Engineer: The target is isoform 6 of RNA-binding protein 26, possibly just one domain: MVSKMIIENFEALKSWLSKTLEPICDADPSALAKYVLALVKKDKSEKELKALCIDQLDVFLQKETQIFVEKLFDAVNTKSYLPPPEQPSSGSLKVEFFPHQEKDIKKEEVTICVNTLQVI

The starting design is a 90-residue minibinder: DEEEDEDEDAIDKILSFAIRKFKELRKKVKKKAKNNGANEEKAKKLYTIISKLGLEVILIALDGDKGPEEIEEIKERIVEELEELIEELD

Backbone model:
Amino acid sequence: MVSKMIIENFEALKSWLSKTLEPICDADPSALAKYVLALVKKDKSEKELKALCIDQLDVFLQKETQIFVEKLFDAVNTKSYLPPPEQPSSGSLKVEFFPHQEKDIKKEEVTICVNTLQVI
Amino acid sequence: DEEEDEDEDAIDKILSFAIRKFKELRKKVKKKAKNNGANEEKAKKLYTIISKLGLEVILIALDGDKGPEEIEEIKERIVEELEELIEELD
């Protein structure tokens, strides 16, 4: 086993990056998320990737850079950027399991989950 | 002329170089604003412009519609414009 970061789902990581970058990035977080993905795809050790990200992202994140990079590598190592583990189809069925979720869910987004199971 | 993997390697080199140039420009703005202090507001605008244009170069490079030479040309034009703006801080 190599000592490199393991990224199981790049689309999930991209979404996590965009959300995490939005409050700290003065520019488009989606563009920066794409760049961060390009950086972490490099064939380097975790330690080297962390140093690379800090060096390359400083221009965009300034003082937030180190905090963000630590969050990123923690999320990758703990797999916190992934949807709930071991539940590829069940995730859409647990709508009632999160009763405190936002009230502003539009019917379109809920339709995907509700169409599978009419919960309300 | 490149496959997706070769484009990513070429794009990565160009982006790393561009980021390095933008970091140098940002440091120049910071140093001039700190030493002079006269145009802190202009310096703030330049920081934002550098970040936004840096991400535009990244977006263009990652979009895959342009070859490495076109992306390098775009980056060079942006850097020249930024250098002119930064010299006005003096």

How does it sit?

Analyst: Every structure and binding outcome here is computed, and none is measured. The binder's first two helices form the interface. Its Ile19, Leu55 and Ile58 gather around target Phe60, with Ile19 and Ile58 also against target Tyr35. Binder Asp12 and Lys23 form salt bridges with target Lys42 and Asp55, respectively.

Engineer: All mutations are in the binder. What does p.Glu8Asp + p.Phe22Tyr + p.Arg26Glu do?

Analyst: In helix 1, Glu8 grazes target Lys41, Phe22 grazes target Val59, and Arg26 rests on target Val59 and Gln62. The variant is predicted to bind far more weakly. No reliable pose emerges; possibly Glu26 is repelled by the target's acidic surface.

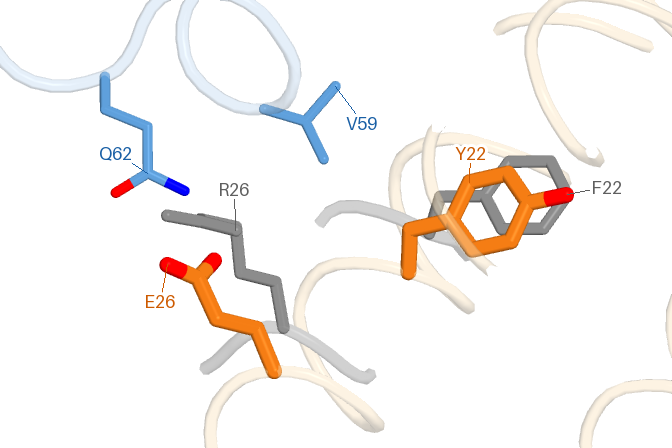
Mutations p.Arg26Glu + p.Phe22Tyr by target Val59 and Gln62, with old side chains gray, new ones orange and target residues blue. These views use one predicted model apiece and draw its polar contacts as dashes; only those that persist from model to model count as bonds in the text.

Engineer: What about p.Ser16Asn + p.Ile19Asn + p.Leu55Trp?

Analyst: Ser16 skims target Tyr35 and Gln56, while Ile19 contacts both, plus target Val59 and Phe60. Leu55, in helix 2, sits among target Ala27, Ala31, Leu32 and Phe60. Predicted binding is much weaker, with no dependable placement. Asparagine may be too polar at 19, or tryptophan too bulky at 55.

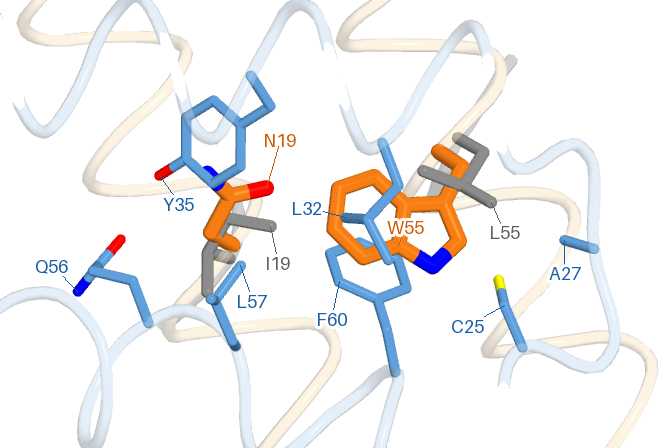
Mutations p.Leu55Trp + p.Ile19Asn laid onto the earlier pose, by target Leu32, Tyr35 and Phe60.

Engineer: And p.Ile19Val + p.Leu55Ile + p.Gly67Ser?

Analyst: Ile19 and Leu55 flank target Phe60; Gly67 lies in a loop without steady contact. Predicted binding is about unchanged. Val19 keeps target Gln56 and Phe60, Ile55 loses target Ala31, and binder Thr48 gains target Asp26. Similar hydrocarbon side chains seem tolerable here, but the start remains the running best.

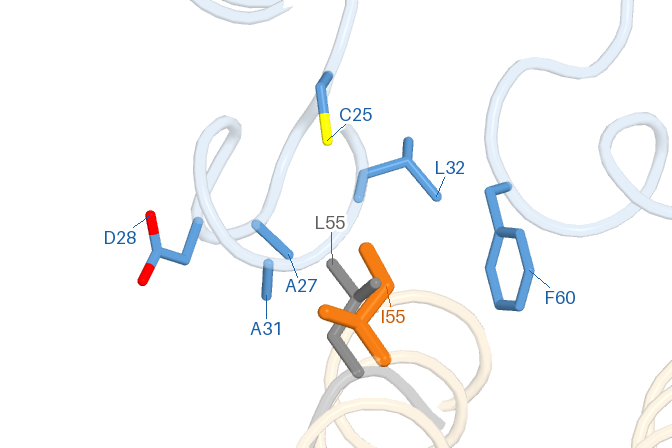
Mutation p.Leu55Ile among target Ala27, Leu32 and Phe60.

Engineer: How does p.Ile19Val + p.Arg26Val + p.Gly54Leu fare?

Analyst: Ile19 and Arg26 both contact target Val59, and Gly54 in helix 2 hardly reaches target Phe60. This variant is predicted to bind more tightly and becomes the running best. In a shifted pose, Leu54 covers target Val59 and Phe60, Val19 retains only target Gln56, and Val26 grazes target Val59. Binder Lys23 adds target Asp58. Leucine plausibly fills a hydrophobic gap, though its effect isn't isolated.

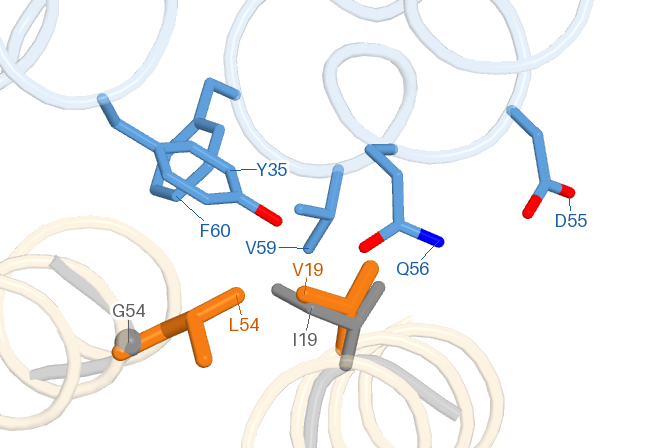
Mutations p.Ile19Val + p.Gly54Leu by target Gln56, Val59 and Phe60, with the old binder laid onto the new pose.

Engineer: With those three carried forward, what about p.Lys45Arg + p.Leu53Thr + p.Asp65Lys?

Analyst: These residues, in helix 2 and the following loop, lack steady target contacts. Predicted binding stays level, so the running best stands. The replacements make no contacts either, although the pose moves and binder Tyr47 hydrogen-bonds to target Phe60's backbone.

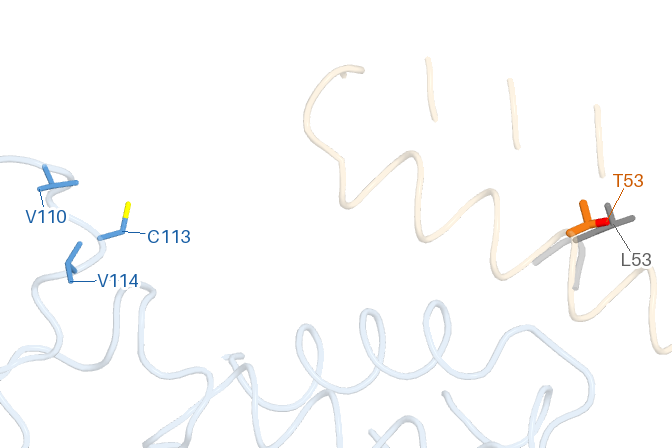
Mutation p.Leu53Thr with target Val110, Cys113 and Val114.

Engineer: And p.Leu15Phe + p.Leu55Gln + p.Ile78Gly?

Analyst: Leu15 brushes target Gln56, Leu55 occupies the patch by target Ala31 and Phe60, and Ile78 in helix 3 is off the interface. The variant is predicted to bind much more weakly and has no trustworthy pose. Glycine may destabilize helix 3, or phenylalanine may crowd the interface; no single mutation can be blamed.

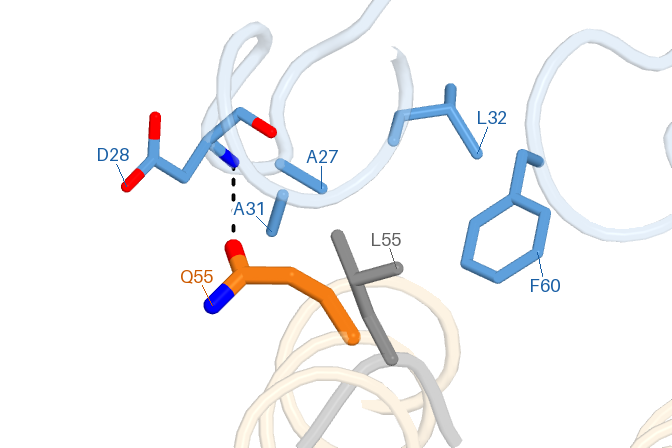
Mutation p.Leu55Gln by target Asp28, Ala31 and Phe60.

Engineer: What happens with p.Lys44Arg + p.Leu55Ile + p.Glu56Arg?

Analyst: Of these helix 2 residues, only Leu55 holds the target, at that same patch. Binding is predicted to weaken. The pose shifts, Ile55 loses target Leu32, and neither arginine finds a partner. Isoleucine was tolerated earlier, so the contacts don't settle the cause.

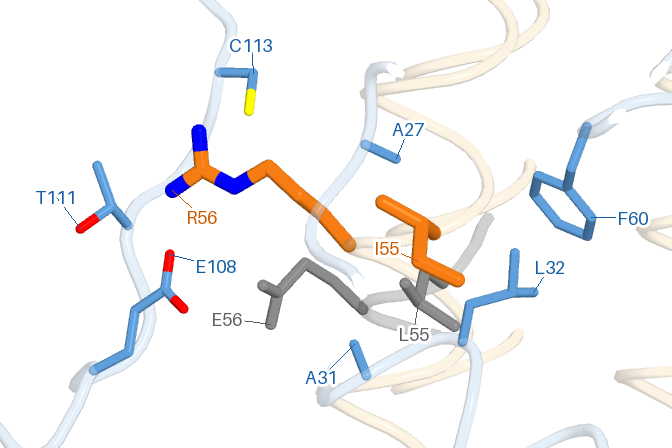
Mutations p.Leu55Ile + p.Glu56Arg with target Leu32, Phe60 and Glu108.

Engineer: And p.Leu53Lys + p.Glu56Asp + p.Ile78Met?

Analyst: None of the original residues steadily touches the target. The variant is predicted to bind about as well, probably because the replacements also stay off the interface.

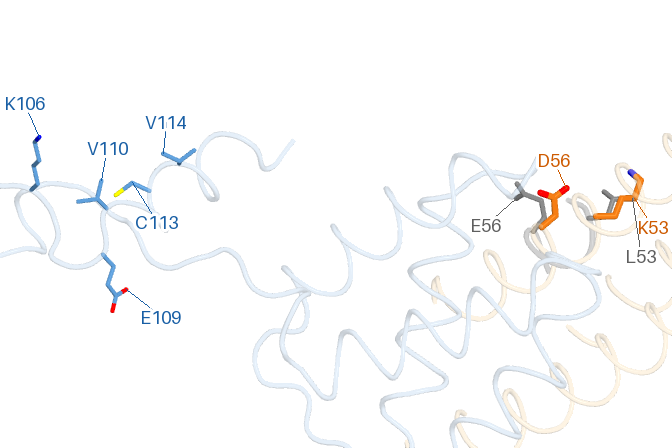
Mutations p.Glu56Asp + p.Leu53Lys with target Lys106, Glu109 and Val110.

Engineer: What about p.Leu53Phe + p.Glu56Asn + p.Ile78Lys, at those same noncontacting positions?

Analyst: Predicted binding is again similar, and neither set is kept. The pose moves, yet these side chains still find no partner, suggesting that the positions accept varied chemistry.

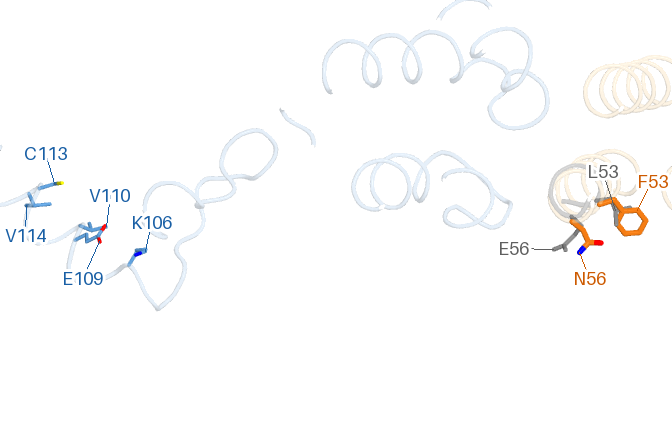
Mutations p.Glu56Asn + p.Leu53Phe with target Lys106, Glu109 and Val110.

Engineer: How about p.Lys45Trp + p.Leu55Phe + p.Leu59Asp?

Analyst: Lys45 has no steady partner, while Leu55 and Leu59 share target Ala31. Far weaker binding is predicted, without a credible pose. An aromatic ring may overfill position 55, and aspartate would put charge against a nonpolar surface.

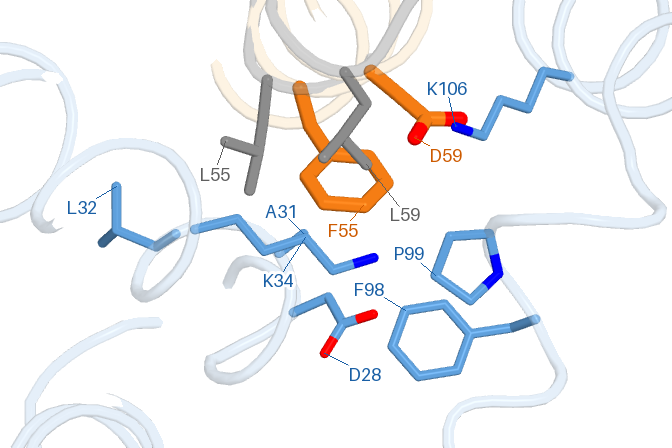
Mutations p.Leu55Phe + p.Leu59Asp laid onto the earlier pose, by target Ala31, Leu32 and Lys34.

Engineer: And p.Ile49Ala + p.Leu54Asn + p.Ile60Ala?

Analyst: Leu54 covers target Val59 and Phe60; neither helix 2 isoleucine engages the target. This one is predicted to bind far more weakly. The binder shifts, and Asn54 keeps only target Phe60. Lost hydrophobic cover is a likely cause, though the alanines may also loosen the binder's core.

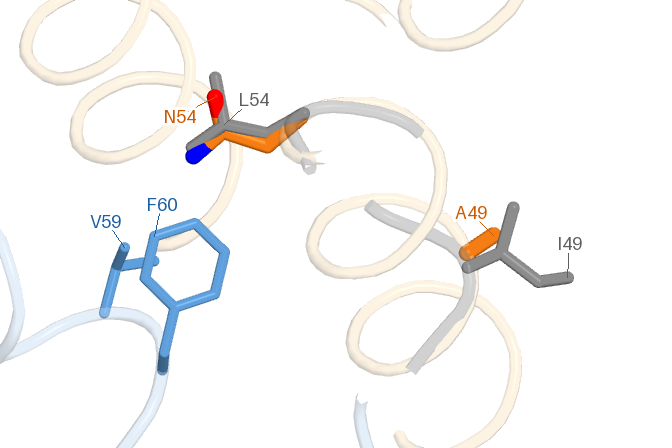
Mutations p.Leu54Asn + p.Ile49Ala with target Val59 and Phe60, the old binder laid onto the new pose.

Engineer: What does p.Ser51Gln + p.Leu55Ala + p.Ile78Lys do?

Analyst: Ser51 now only skims target Val59 and Phe60, Leu55 contacts target Ala27, Ala31, Leu32 and Phe60, and Ile78 has no partner. Tighter binding is predicted, making this the running best. The pose shifts, and Gln51 hydrogen-bonds to the backbones of target Val59 and Phe60 while leaning on the latter. Ala55 merely brushes its patch, and Lys78 stays clear. Glutamine's longer reach may outweigh the lost packing.

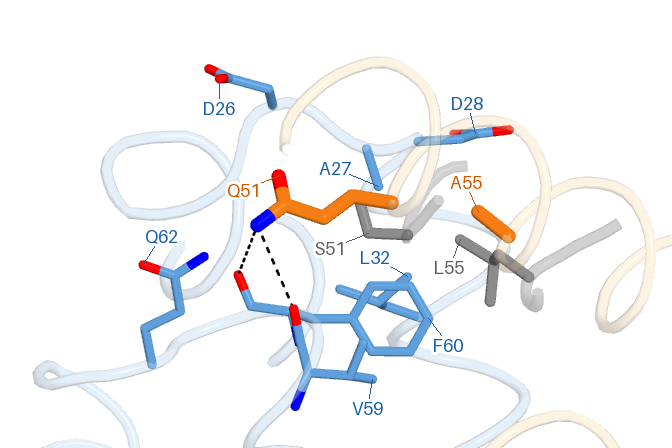
Mutations p.Leu55Ala + p.Ser51Gln by target Ala27, Val59 and Phe60.

Engineer: From there, what about p.Ser16Asp + p.Lys23Arg + p.Tyr47Lys?

Analyst: Ser16 grazes target Gln56, and Tyr47 grazes target Gln62. Lys23 holds target Asp55 by a salt bridge and a backbone hydrogen bond, and lies against target Asp58 and Val59. The variant is predicted to bind more tightly, so all three carry forward. Arg23 keeps those contacts except target Asp58, and Lys47 remains marginal. Asp16 hydrogen-bonds to target Gln56 but approaches the like charge of target Asp55, which gains a salt bridge from binder Arg20. The added polar bonds probably outweigh that repulsion.

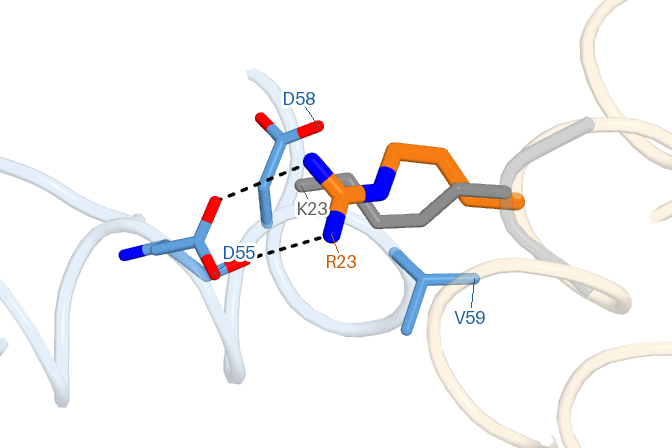
Mutation p.Lys23Arg by target Asp55, Asp58 and Val59.

Engineer: And p.Asp16Met + p.Ile58Gln + p.Leu62Gln?

Analyst: Asp16 bonds to target Gln56, Ile58 rests on target Tyr35 and Phe60, and Leu62 on target Lys34 and Tyr35. Predicted binding falls sharply, leaving no reliable pose. Polar glutamines probably suit this largely aromatic surface poorly, and methionine would forfeit the hydrogen bond.

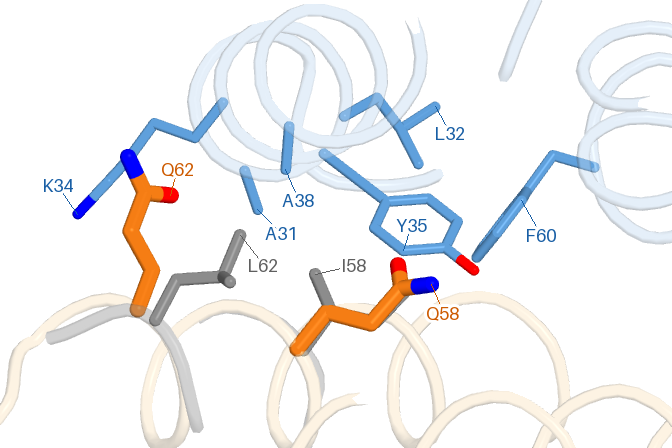
Mutations p.Leu62Gln + p.Ile58Gln laid onto the earlier pose, by target Lys34, Tyr35 and Phe60.

Engineer: How does p.Val19Thr + p.Phe22Asp + p.Ile58Val do?

Analyst: Val19 now contacts target Tyr35 and Gln56, Phe22 skims target Val59, and Ile58 spans target Tyr35 and Phe60. It is predicted to bind much more weakly, with no convincing placement. All three mutations remove hydrophobic surface, which could undermine either the interface or the binder's fold.

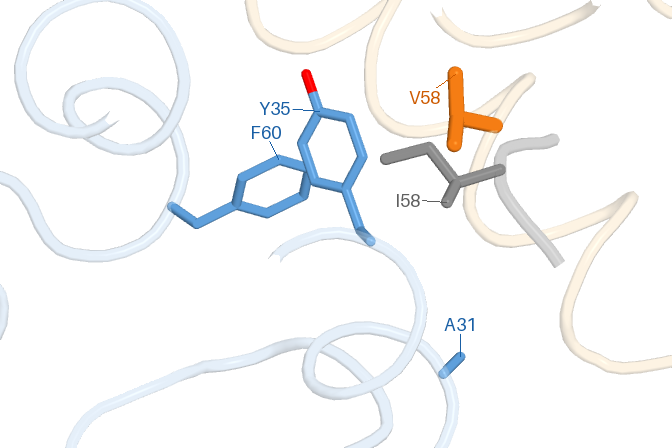
Mutation p.Ile58Val by target Ala31, Tyr35 and Phe60.

Engineer: What about p.Asp1Asn + p.Lys52Arg + p.Ala55Gln?

Analyst: Terminal Asp1 has no partner, Lys52 brushes target Asp26 and Ala27, and Ala55 lightly meets target Ala27, Asp28, Ala31 and Phe60. Binding is predicted to tighten, giving a new running best. Gln55 hydrogen-bonds to target Asp28's backbone and nestles against target Asp28, Ala31 and Phe60. Arg52 rests on target Ala27, while Asn1 stays free.

Elsewhere, binder Lys47 forms a salt bridge with target Asp26 as binder Thr48 releases it. Binder Arg23 gains target Asp58, Gln51 regains its backbone bond to target Phe60, and Val19 loses target Tyr35. Gln55 plausibly helps by combining packing with a hydrogen bond. It also appeared in a variant predicted to bind far more weakly, so the surrounding mutations seem to matter.

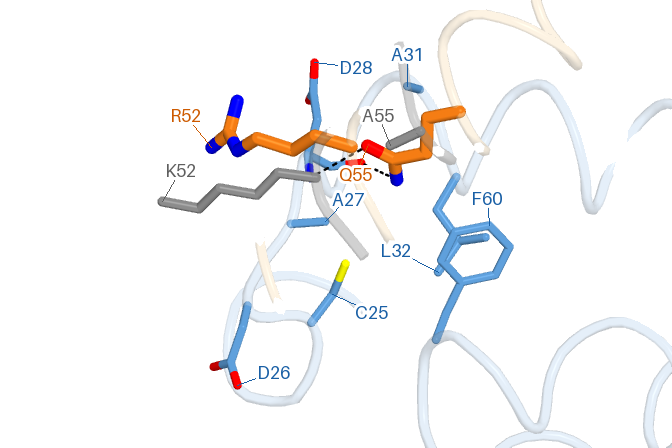
Mutations p.Ala55Gln + p.Lys52Arg by target Ala27, Asp28, Ala31 and Phe60.

Engineer: And p.Lys27Arg + p.Lys30Asp + p.Leu59Met?

Analyst: In helix 1, Lys27 is unpaired and Lys30 hydrogen-bonds to target Gln62; Leu59 lies on target Ala31 and Lys34. Predicted binding hardly changes, so these aren't kept. Asp30 and Met59 preserve those contacts, and Arg27 forms a salt bridge with target Asp58. Binder Lys47 trades its bridge to target Asp26 for a hydrogen bond to target Gln62, so gains and losses may cancel.

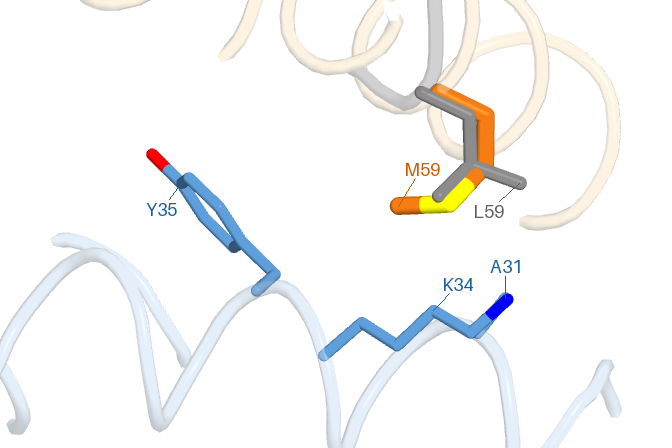
Mutation p.Leu59Met by target Ala31, Lys34 and Tyr35.

Engineer: What does p.Glu2Pro + p.Ile71Val + p.Glu84Arg do?

Analyst: Glu2 begins helix 1 and the others lie in helix 3, all without steady target contact. The variant is predicted to bind about equally well. Binder Leu62 picks up target Tyr35, but the new residues remain off the interface, which probably explains the tie.

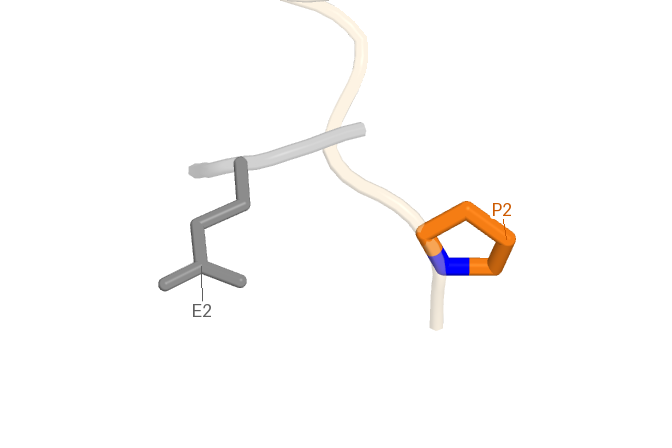
Mutation p.Glu2Pro, with the old binder laid onto the new pose and no target residue close enough to draw.

Engineer: Which design is best overall?

Analyst: The one reached with p.Asp1Asn + p.Lys52Arg + p.Ala55Gln. Its interface is confidently modelled, and it is predicted to bind far more tightly than the start: NEEEDEDEDAIDKILDFAVRKFRELVKKVKKKAKNNGANEEKAKKLKTIIQRLLQEVILIALDGDKGPEEIEEIKERKVEELEELIEELD

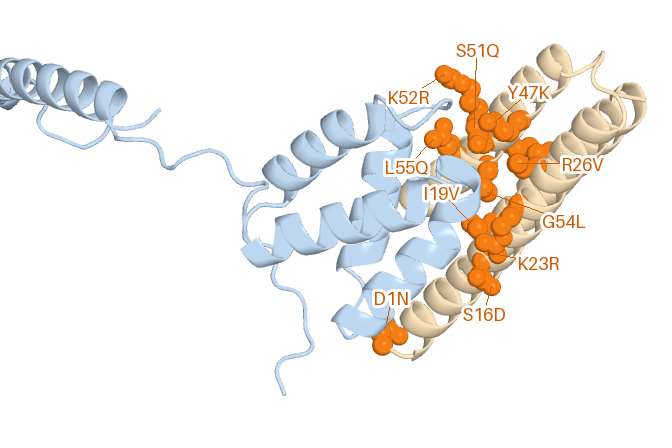
The final complex, with the target pale blue, the binder pale orange and side chains differing from the start as orange spheres.

Engineer: What does this target want from a binder?

Analyst: The predictions favor a hydrophobic center with polar edges, though the mutations came in groups, so individual roles are inferred. Binder Leu54 and Ile58 cover the surface formed by target Val59, Phe60 and Tyr35, while binder Leu59 and Leu62 extend along target Ala31, Lys34 and Ala38. Glutamines at binder positions 51 and 55 reach the target's backbone. Binder Arg20 and Arg23 pair with target Asp55, binder Lys47 with target Asp26, and binder Asp12 with target Lys42. Binder Asp16 and nonpolar Val19 meet target Gln56.

The predictions disfavor variants with polar residues at binder positions 19, 54, 58, 59 or 62, large aromatics at 55, acids at 22 or 26, or glycine within helix 3. Changing only residues outside the interface offers little expected gain.